# Nanobody variants against a phosphoribosyl-ATP pyrophosphatase

The surface that this nanobody covers on phosphoribosyl-ATP pyrophosphatase from Deferribacterales is built mostly from helices, together with a short stretch of loop.

Target sequence: MNVEIIEKLVEVVRERKANPSDNSYTCQLLNGGSNKIIKKLGEENAELIKAILTEDDKDVAGETADLLYHLIVALEFRNVQFEDVLGVLQERFGKSGIRK

Starting nanobody: QVQLVESGGGLVQPGGSLRLSCAASGFSSSLYSALGMGWFRQAPGQGLEAVAAISGSGPRIYYADSVKGRFTISRDNSKNTLYLQMNSLRAEDTAVYYCAATFVTTISDSEAREYWGQGTLVTVSS

A model of the two together, with the target as the first chain:
């Protein structure tokens, strides 16, 4: 499993935040602010739910990727690093009763 | 460092053919393969028009009604390249053609393009 693409995507979003471009969708989202980003998150979540119910595996993967991208943008808009999310997950494994 | 560079434009007679290429440099193959790619055009005095698009992660292809049956979009992910084969060219196909890339798959939704090329001019004229 190659997760390097997630790191690259985070880098793209961080670069766009630091160096804005008029023709960048990421910049349009960041400039649109919380209302635009939250609206897109809701829309992409609904598309993923629809895809799970009625569409093929490639469409489910596509809508999942769309949602993940918008989540990363939302995190960067709020100055929450993706690494912080991973840290929360890692801490839960360390605290959980999963090890029996 | 990340660039999209179009080529293959030029002057051609009506009914002729051209093949446009878009070379993506600075992209890893995993990033390039994840991107949806498309061709857009802008005729003099007109707005930007979506011509054709192709997904990176699924078999979705879009064509504008004005080009269906005449144009074919394709991509070669091993070469990080996008193509547009244009056949049966008409005077109204005259425009600057742009290559663009996006992280989202929705082609018709106000177009979420992250990367753009500089454009290549296609002139269809006697």
């Amino acid at each position: 499993m190659n997760v390097e693409i997630i790191e690259k995507l985070v880098e793209v979003v961080r670069e766009r935040k630091a160096n804005p471009s008029d023709n960048s969708y990421t910049c349009q989202l960041l400039n649109g602010g919380s209302n635009k980003i939250i609206k897109k998150l809701g829309e992409e979540n609904a598309e993923l739910i629809k895809a799970i119910l009625t569409e093929d595996d490639k469409d489910v993967a596509g809508e999942t990727a769309d949602l993940l991208y918008h989540l990363i943008v939302a995190l960067e808009f709020r100055n929450v690093q993706f690494e912080d999310v991973l840290g929360v997950l890692q801490e839960r494994f360390g605290k959980s009763g999963i090890r029996k | 460092q990340v660039q999209l560079v179009e080529s293959g434009g030029g002057l051609v007679q009506p009914g002729g053919s051209l093949r446009l290429s878009c070379a993506a440099s600075g992209f890893s193959s995993s990033l390039y393969s994840a991107l949806g790619m498309g061709w857009f055009r802008q005729a003099p005095g007109q707005g930007l028009e979506a011509v054709a698009a192709i997904s990176g992660s699924g078999p979705r292809i879009y064509y504008a009604d004005s080009v269906k049956g005449r144009f074919t979009i394709s991509r070669d992910n091993s070469k990080n390249t996008l193509y547009l084969q244009m056949n049966s060219l008409r005077a109204e196909d005259t425009a600057v053609y742009y290559c663009a890339a996006t992280f989202v798959t929705t082609i018709s939704d106000s177009e979420a393009r992250e990367y753009w090329g500089q454009g290549t001019l296609v002139t269809v004229s006697s």

Residues are numbered sequentially along each chain, not by an antibody scheme. The target site includes nonpolar and aromatic side chains (I5, L9, V12, Y25, Y69), acids (E44, E63, D66), bases (R16, K40, K58) and the loop residues N23 and S24. The starting nanobody engaged it mainly through its third complementarity-determining region, CDR3. All structures and binding effects described here were predicted by computation, and none was measured.

## 1. A112R

The first design replaced CDR3 residue A112, which rested against target Y25, with arginine. The mutation was predicted to be tolerated, without gain, and was not kept. Arginine preserved that contact and formed a salt bridge with target E44, but also approached the positive K40, so attraction and repulsion may have cancelled.

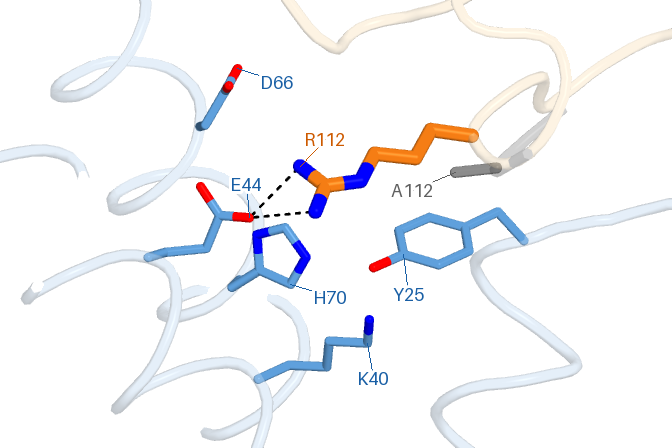
A112R beside target Y25, K40 and E44, with the old side chain gray, the new one orange and target residues blue. Each close-up shows one of several predicted models, with close polar atoms joined by dashes; a bond that most other predictions lack is treated as absent in the text.

## 2. E114D

E114 in CDR3 formed a salt bridge with target R16 and hydrogen bonds with R16, S24, Y25 and T26. Shortened to aspartate, it gave a design that ranked worse than the start. No reliable pose emerged, but because the charge was unchanged, lost reach is a plausible cause.

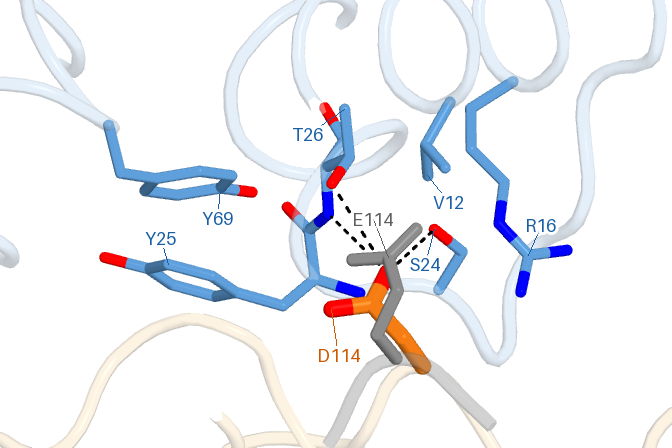
E114D with target R16, S24, Y25 and T26.

## 3. S57D

S57D placed an acid at a CDR2 position that had no consistent contact with the target. The ranking hardly moved, and the start remained the best design so far. The aspartate only grazed target K58, while nanobody E114 lost contacts with target S24 and the Y25 backbone.

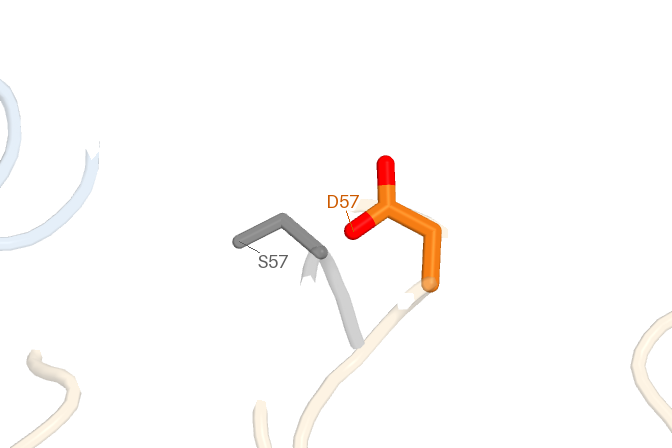
S57D, with the old nanobody superimposed on the new pose and no target residue near enough to draw.

## 4. V104G and E114D

V104G removed a CDR3 side chain lying against target D66 and Y69, while E114D again shortened the partner of target R16. The calculation disfavored the pair relative to the start. The nanobody could not be placed with confidence, and since E114D alone had done likewise, the effect of glycine is unknown.

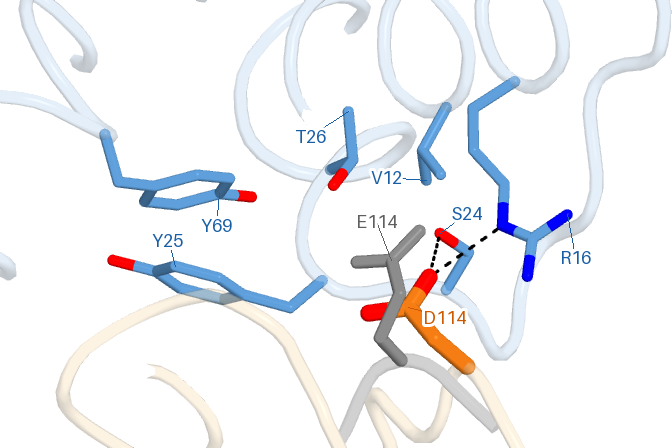
E114D from the double mutant, with target R16, S24 and T26.

## 5. A112Y

Nanobody A112, the small neighbor of target Y25, was next changed to tyrosine. The modelled interface improved, making this the best design so far. Tyrosine packed against Y25 and hydrogen-bonded to target K40, and nanobody E111 gained contacts with both, although F103 and E114 lost some of theirs. A neutral ring with a hydroxyl probably suits the vicinity of a lysine better than arginine did.

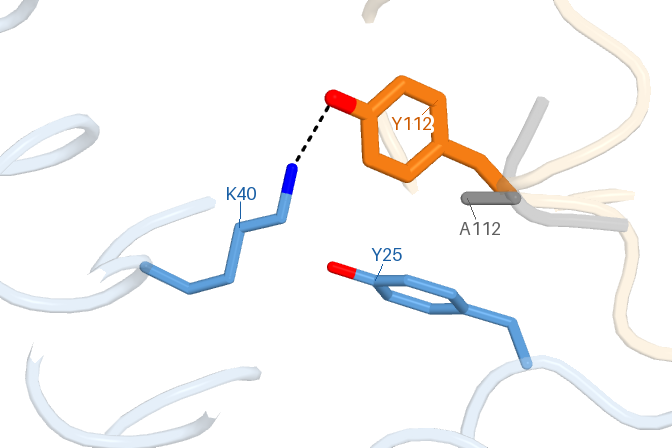
A112Y with target Y25 and K40.

## 6. T106K

On the A112Y background, lysine replaced T106, a CDR3 residue without a steady partner. This was predicted to be advantageous and was carried forward. K106 formed salt bridges with target E44, E47 and D66, and nanobody V104 and T105 gained packing nearby. The likely explanation is that a long, positive side chain reached an acidic cluster that threonine had left unused.

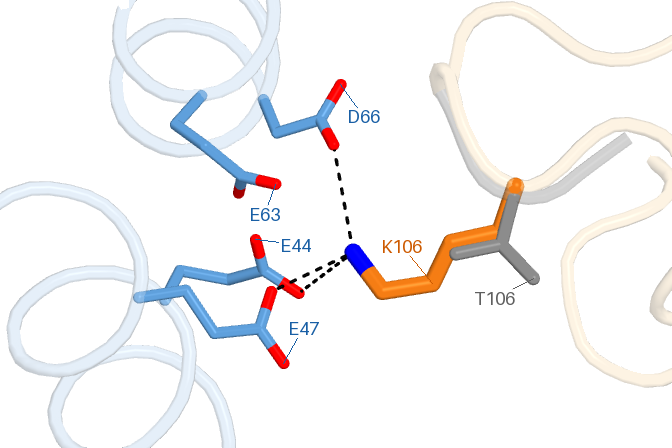
T106K with target E44, E47, E63 and D66.

## 7. S30L and V104L

Leucine replaced both S30 in CDR1, which brushed target K8, and V104 in CDR3, which contacted target D66 and Y69. The design ranked better than its parent, and both mutations were retained. L30 settled against target E4 and I5, while L104 added target Y25 and H70 to the contacts of valine. Greater burial of nonpolar surface probably helped, although the gain cannot be assigned to either site.

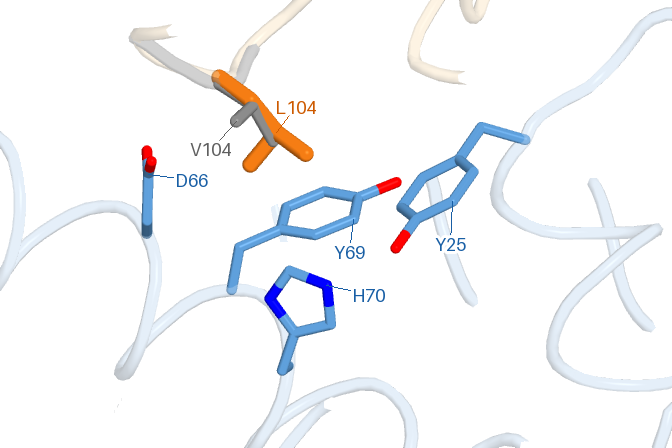
V104L with target Y25, D66, Y69 and H70.

## 8. L30F and T105Y

Aromatic rings were introduced at nanobody L30, which touched target E4 and I5, and T105, which lay against target G62 and D66. The modelled interface deteriorated, so neither was kept. F30 shifted to target I5 and K8, and Y105 reached target D59 while keeping its backbone hydrogen bond to D66. However, nanobody K106 lost its salt bridge to D66 and Y112 its hydrogen bond to K40, suggesting that the added bulk displaced CDR3.

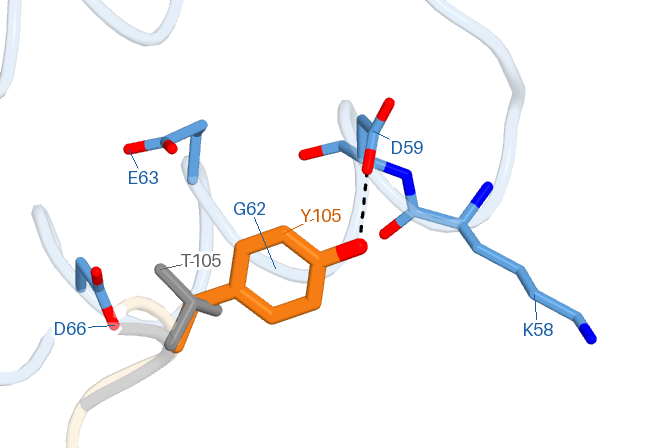
T105Y with target D59, G62 and D66.

## 9. Y115W

Y115W enlarged a CDR3 ring that leaned on target R16. This design ranked worse than the best so far. Tryptophan contacted target V12 instead, while nanobody F103 lost its packing with target Y69 and T105 with G62. The larger ring may have unsettled the rest of the loop.

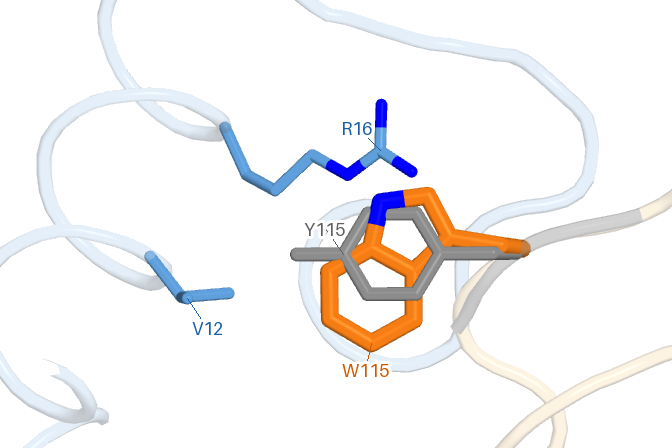
Y115W with target V12 and R16.

## 10. F103Y and Y112R

F103Y added a hydroxyl to the CDR3 ring seated among target L9, V12 and Y69, and Y112R replaced the partner of target Y25 and K40. Together they were predicted to be damaging and were dropped. Y103 retained only V12. R112 again paired with target E44 close to K40, and nanobody K106 lost its bridges to E44 and D66. Both polarity in a nonpolar patch and competition for E44 could have contributed.

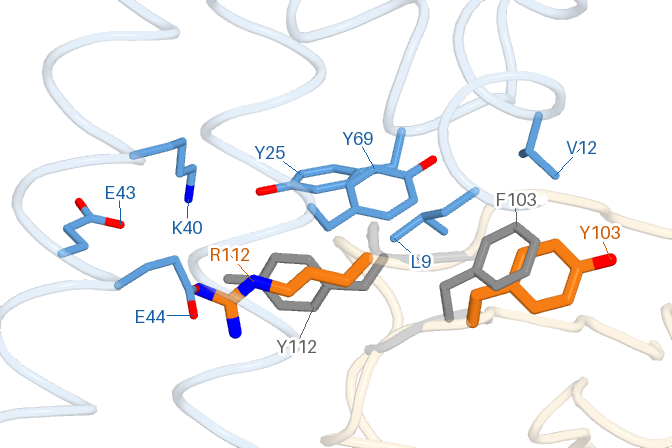
F103Y and Y112R with target L9, V12, Y25, K40, E44 and Y69.

## 11. E114Y

Tyrosine was substituted for nanobody E114, then bonded to target R16, S24, T26 and Y69. The variant ranked far worse than the best design so far. Its pose was too uncertain to interpret, but a bulky neutral ring cannot form the salt bridge and would probably disrupt the surrounding hydrogen bonds.

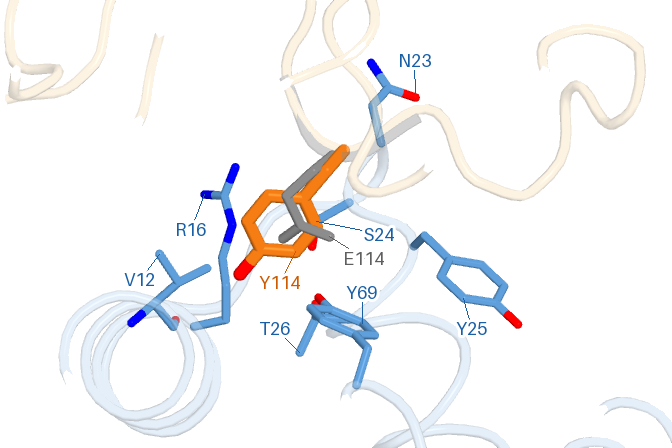
E114Y superimposed on the earlier design's pose, with target R16, S24, T26 and Y69.

## 12. F103L and R113A

Nanobody F103, in contact with target L9, V12 and Y69, became leucine, and R113, joined backbone to backbone with target Y25, became alanine. The calculation favored this combination, which became the best design so far. L103 touched the same residues and A113 kept the hydrogen bond, so the contacts explain neither the gain nor which mutation supplied it.

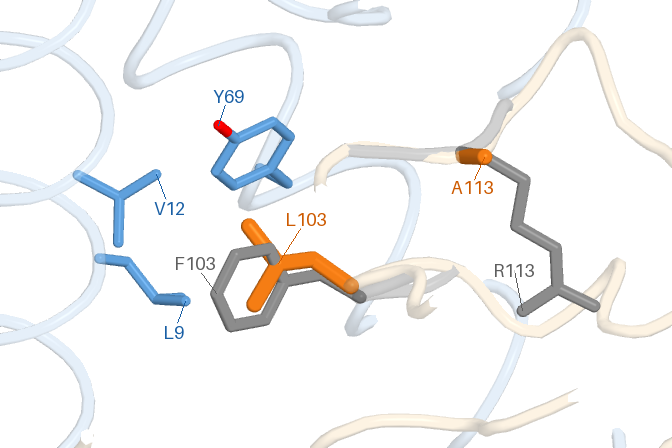
F103L and R113A with target L9, V12 and Y69.

## 13. P59L and L103F

P59L altered a CDR2 residue in marginal contact with target K58, while L103F restored the ring beside target L9, V12 and Y69. The design ranked level with its parent and was not adopted. Both positions kept their partners, although nanobody T105 lost a hydrogen bond to target D66. This hints that R113A mattered in the preceding design, but P59L prevents a clean comparison.

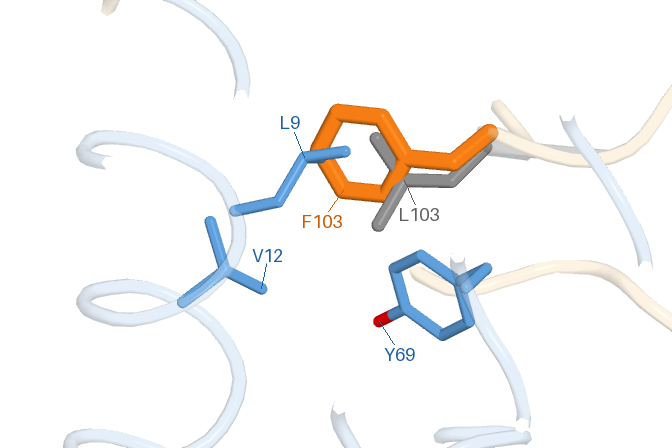
L103F with target L9, V12 and Y69.

## 14. P59D

Nanobody P59, at the fringe of the interface near target K58, was then changed to aspartate. The predicted effect was neutral, and proline stayed. A salt bridge formed with K58, while nanobody T105 again lost a hydrogen bond to target D66. These changes may have offset each other, or a peripheral ion pair may be worth little in competition with water.

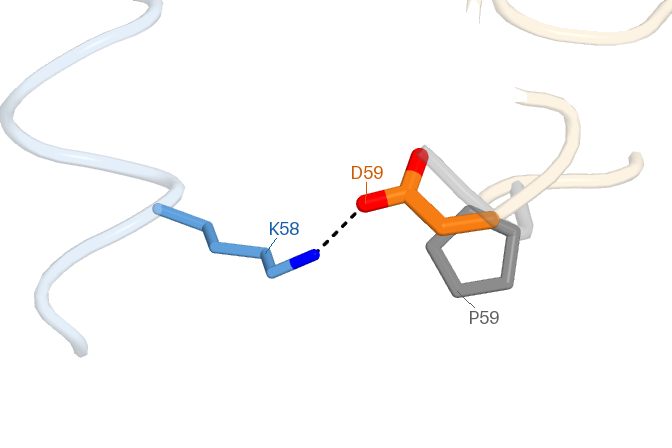
P59D with target K58.

## 15. L30I and L103I

Isoleucine replaced nanobody L30, against target E4 and I5, and L103, against target L9, V12 and Y69. The exchange was predicted to be tolerated but offered no advantage, so the leucines remained. All these contacts persisted, suggesting that nonpolar character matters more here than the position of the branch.

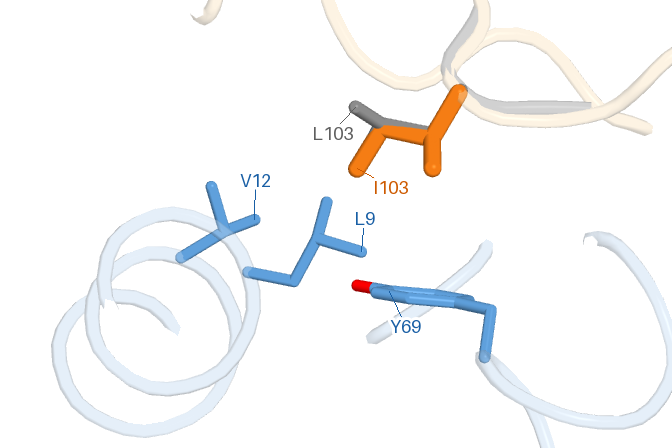
L103I with target L9, V12 and Y69.

## 16. L104D

L104D put an acid in place of the CDR3 leucine nestled among target Y25, D66, Y69 and H70. It was disfavored by the calculation and discarded. The packing disappeared and the carboxylate lay near target E44 and D66, making repulsion between like charges a likely cause.

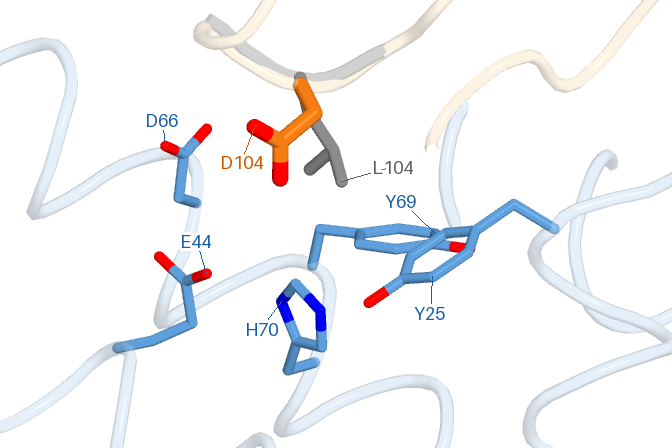
L104D with target Y25, E44, D66, Y69 and H70.

## 17. T105R and Y115W

Arginine replaced nanobody T105, which contacted target G62 and D66, and tryptophan again replaced Y115 beside target R16. The pair ranked about the same as the best design so far, which stood. R105 added salt bridges to target D59 and E63 and kept the backbone bond to D66. W115 moved onto target V12, which nanobody L103 no longer touched. Arginine may have compensated for the tryptophan, although T105R was never tested alone and the background had changed since design 9.

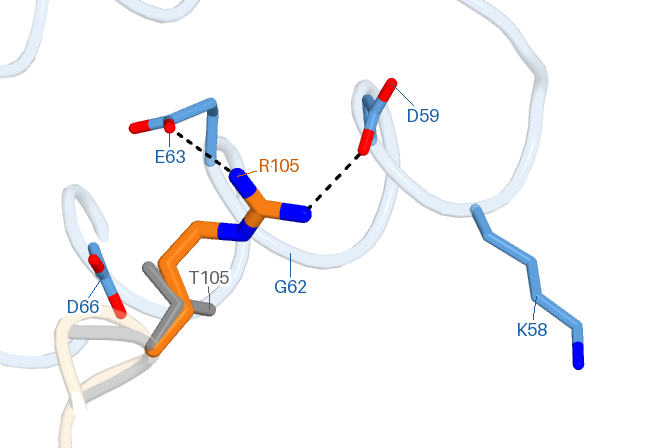
T105R with target D59, G62, E63 and D66.

## 18. L104T

The smaller, polar threonine was tried at nanobody L104, the neighbor of target Y25, D66, Y69 and H70. This was predicted to be tolerated, though it did not displace leucine. T104 packed only against Y69, and nanobody L103 lost target V12. That so much contact was dispensable suggests that charge was the main difficulty with L104D.

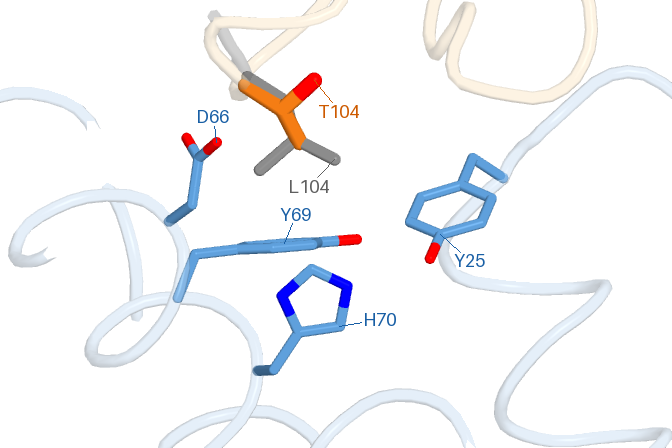
L104T with target Y25, D66, Y69 and H70.

## 19. L104T and E114D

The same L104T mutation, beside target Y69, was combined with shortening of nanobody E114, the partner of target R16, S24 and T26. The modelled interface deteriorated relative to the best design so far. T104 again touched only Y69, while D114 kept the hydrogen bonds but lost the salt bridge to R16. Because L104T alone was neutral, the result points to E114D, probably through its shorter reach.

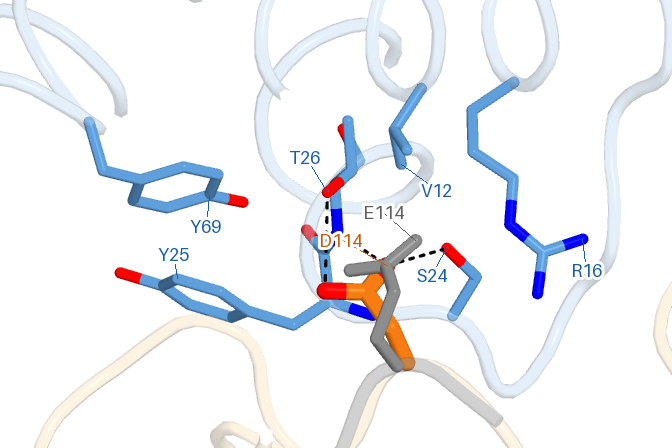
E114D in the L104T background, with target R16, S24, Y25 and T26.

## What the predictions favor at this site

The best design overall was design 12, which carried S30L, F103L, V104L, T106K, A112Y and R113A. It ranked far better than the start, and its interface was predicted with confidence.

Final nanobody: QVQLVESGGGLVQPGGSLRLSCAASGFSSLLYSALGMGWFRQAPGQGLEAVAAISGSGPRIYYADSVKGRFTISRDNSKNTLYLQMNSLRAEDTAVYYCAATLLTKISDSEYAEYWGQGTLVTVSS

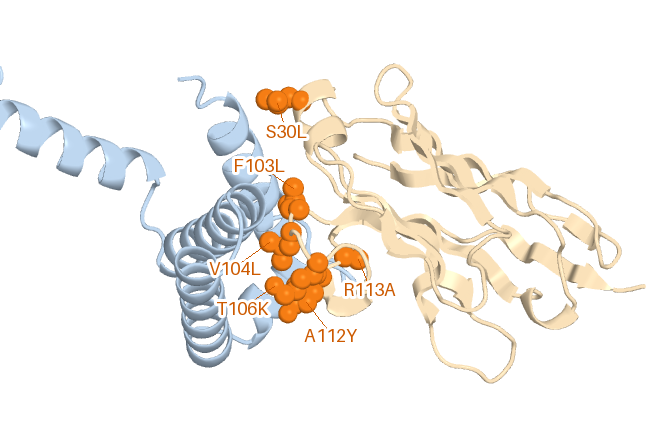
The final complex, with the target pale blue, the nanobody pale orange and side chains that differ from the start as orange spheres.

CDR3 carries most of the modelled interface. The predictions favor glutamate at nanobody position 114, long enough to pair with target R16 while hydrogen-bonding to S24 and T26. They also favor lysine at 106, facing target E44 and D66, and tyrosine at 112, against target Y25 and K40. Each of these preferences is supported by a single mutation.

Nonpolar side chains appear to suit nanobody positions 30 and 103, which cover target I5 and the L9, V12 and Y69 patch, with leucine and isoleucine ranking alike. Leucine at 104 makes broad contact, though threonine is tolerated. Positions 105 and 113 bond through their backbones to target D66 and Y25, and alanine suffices at 113. The CDR2 mutations at 57 and 59 made little difference.

The calculations argue against shortening E114 or replacing it with a ring, placing an acid at 104, and introducing tryptophan alone at 115. The combinations of L30F with T105Y and of F103Y with Y112R were also disfavored, and in both the new contacts came at the expense of existing ones.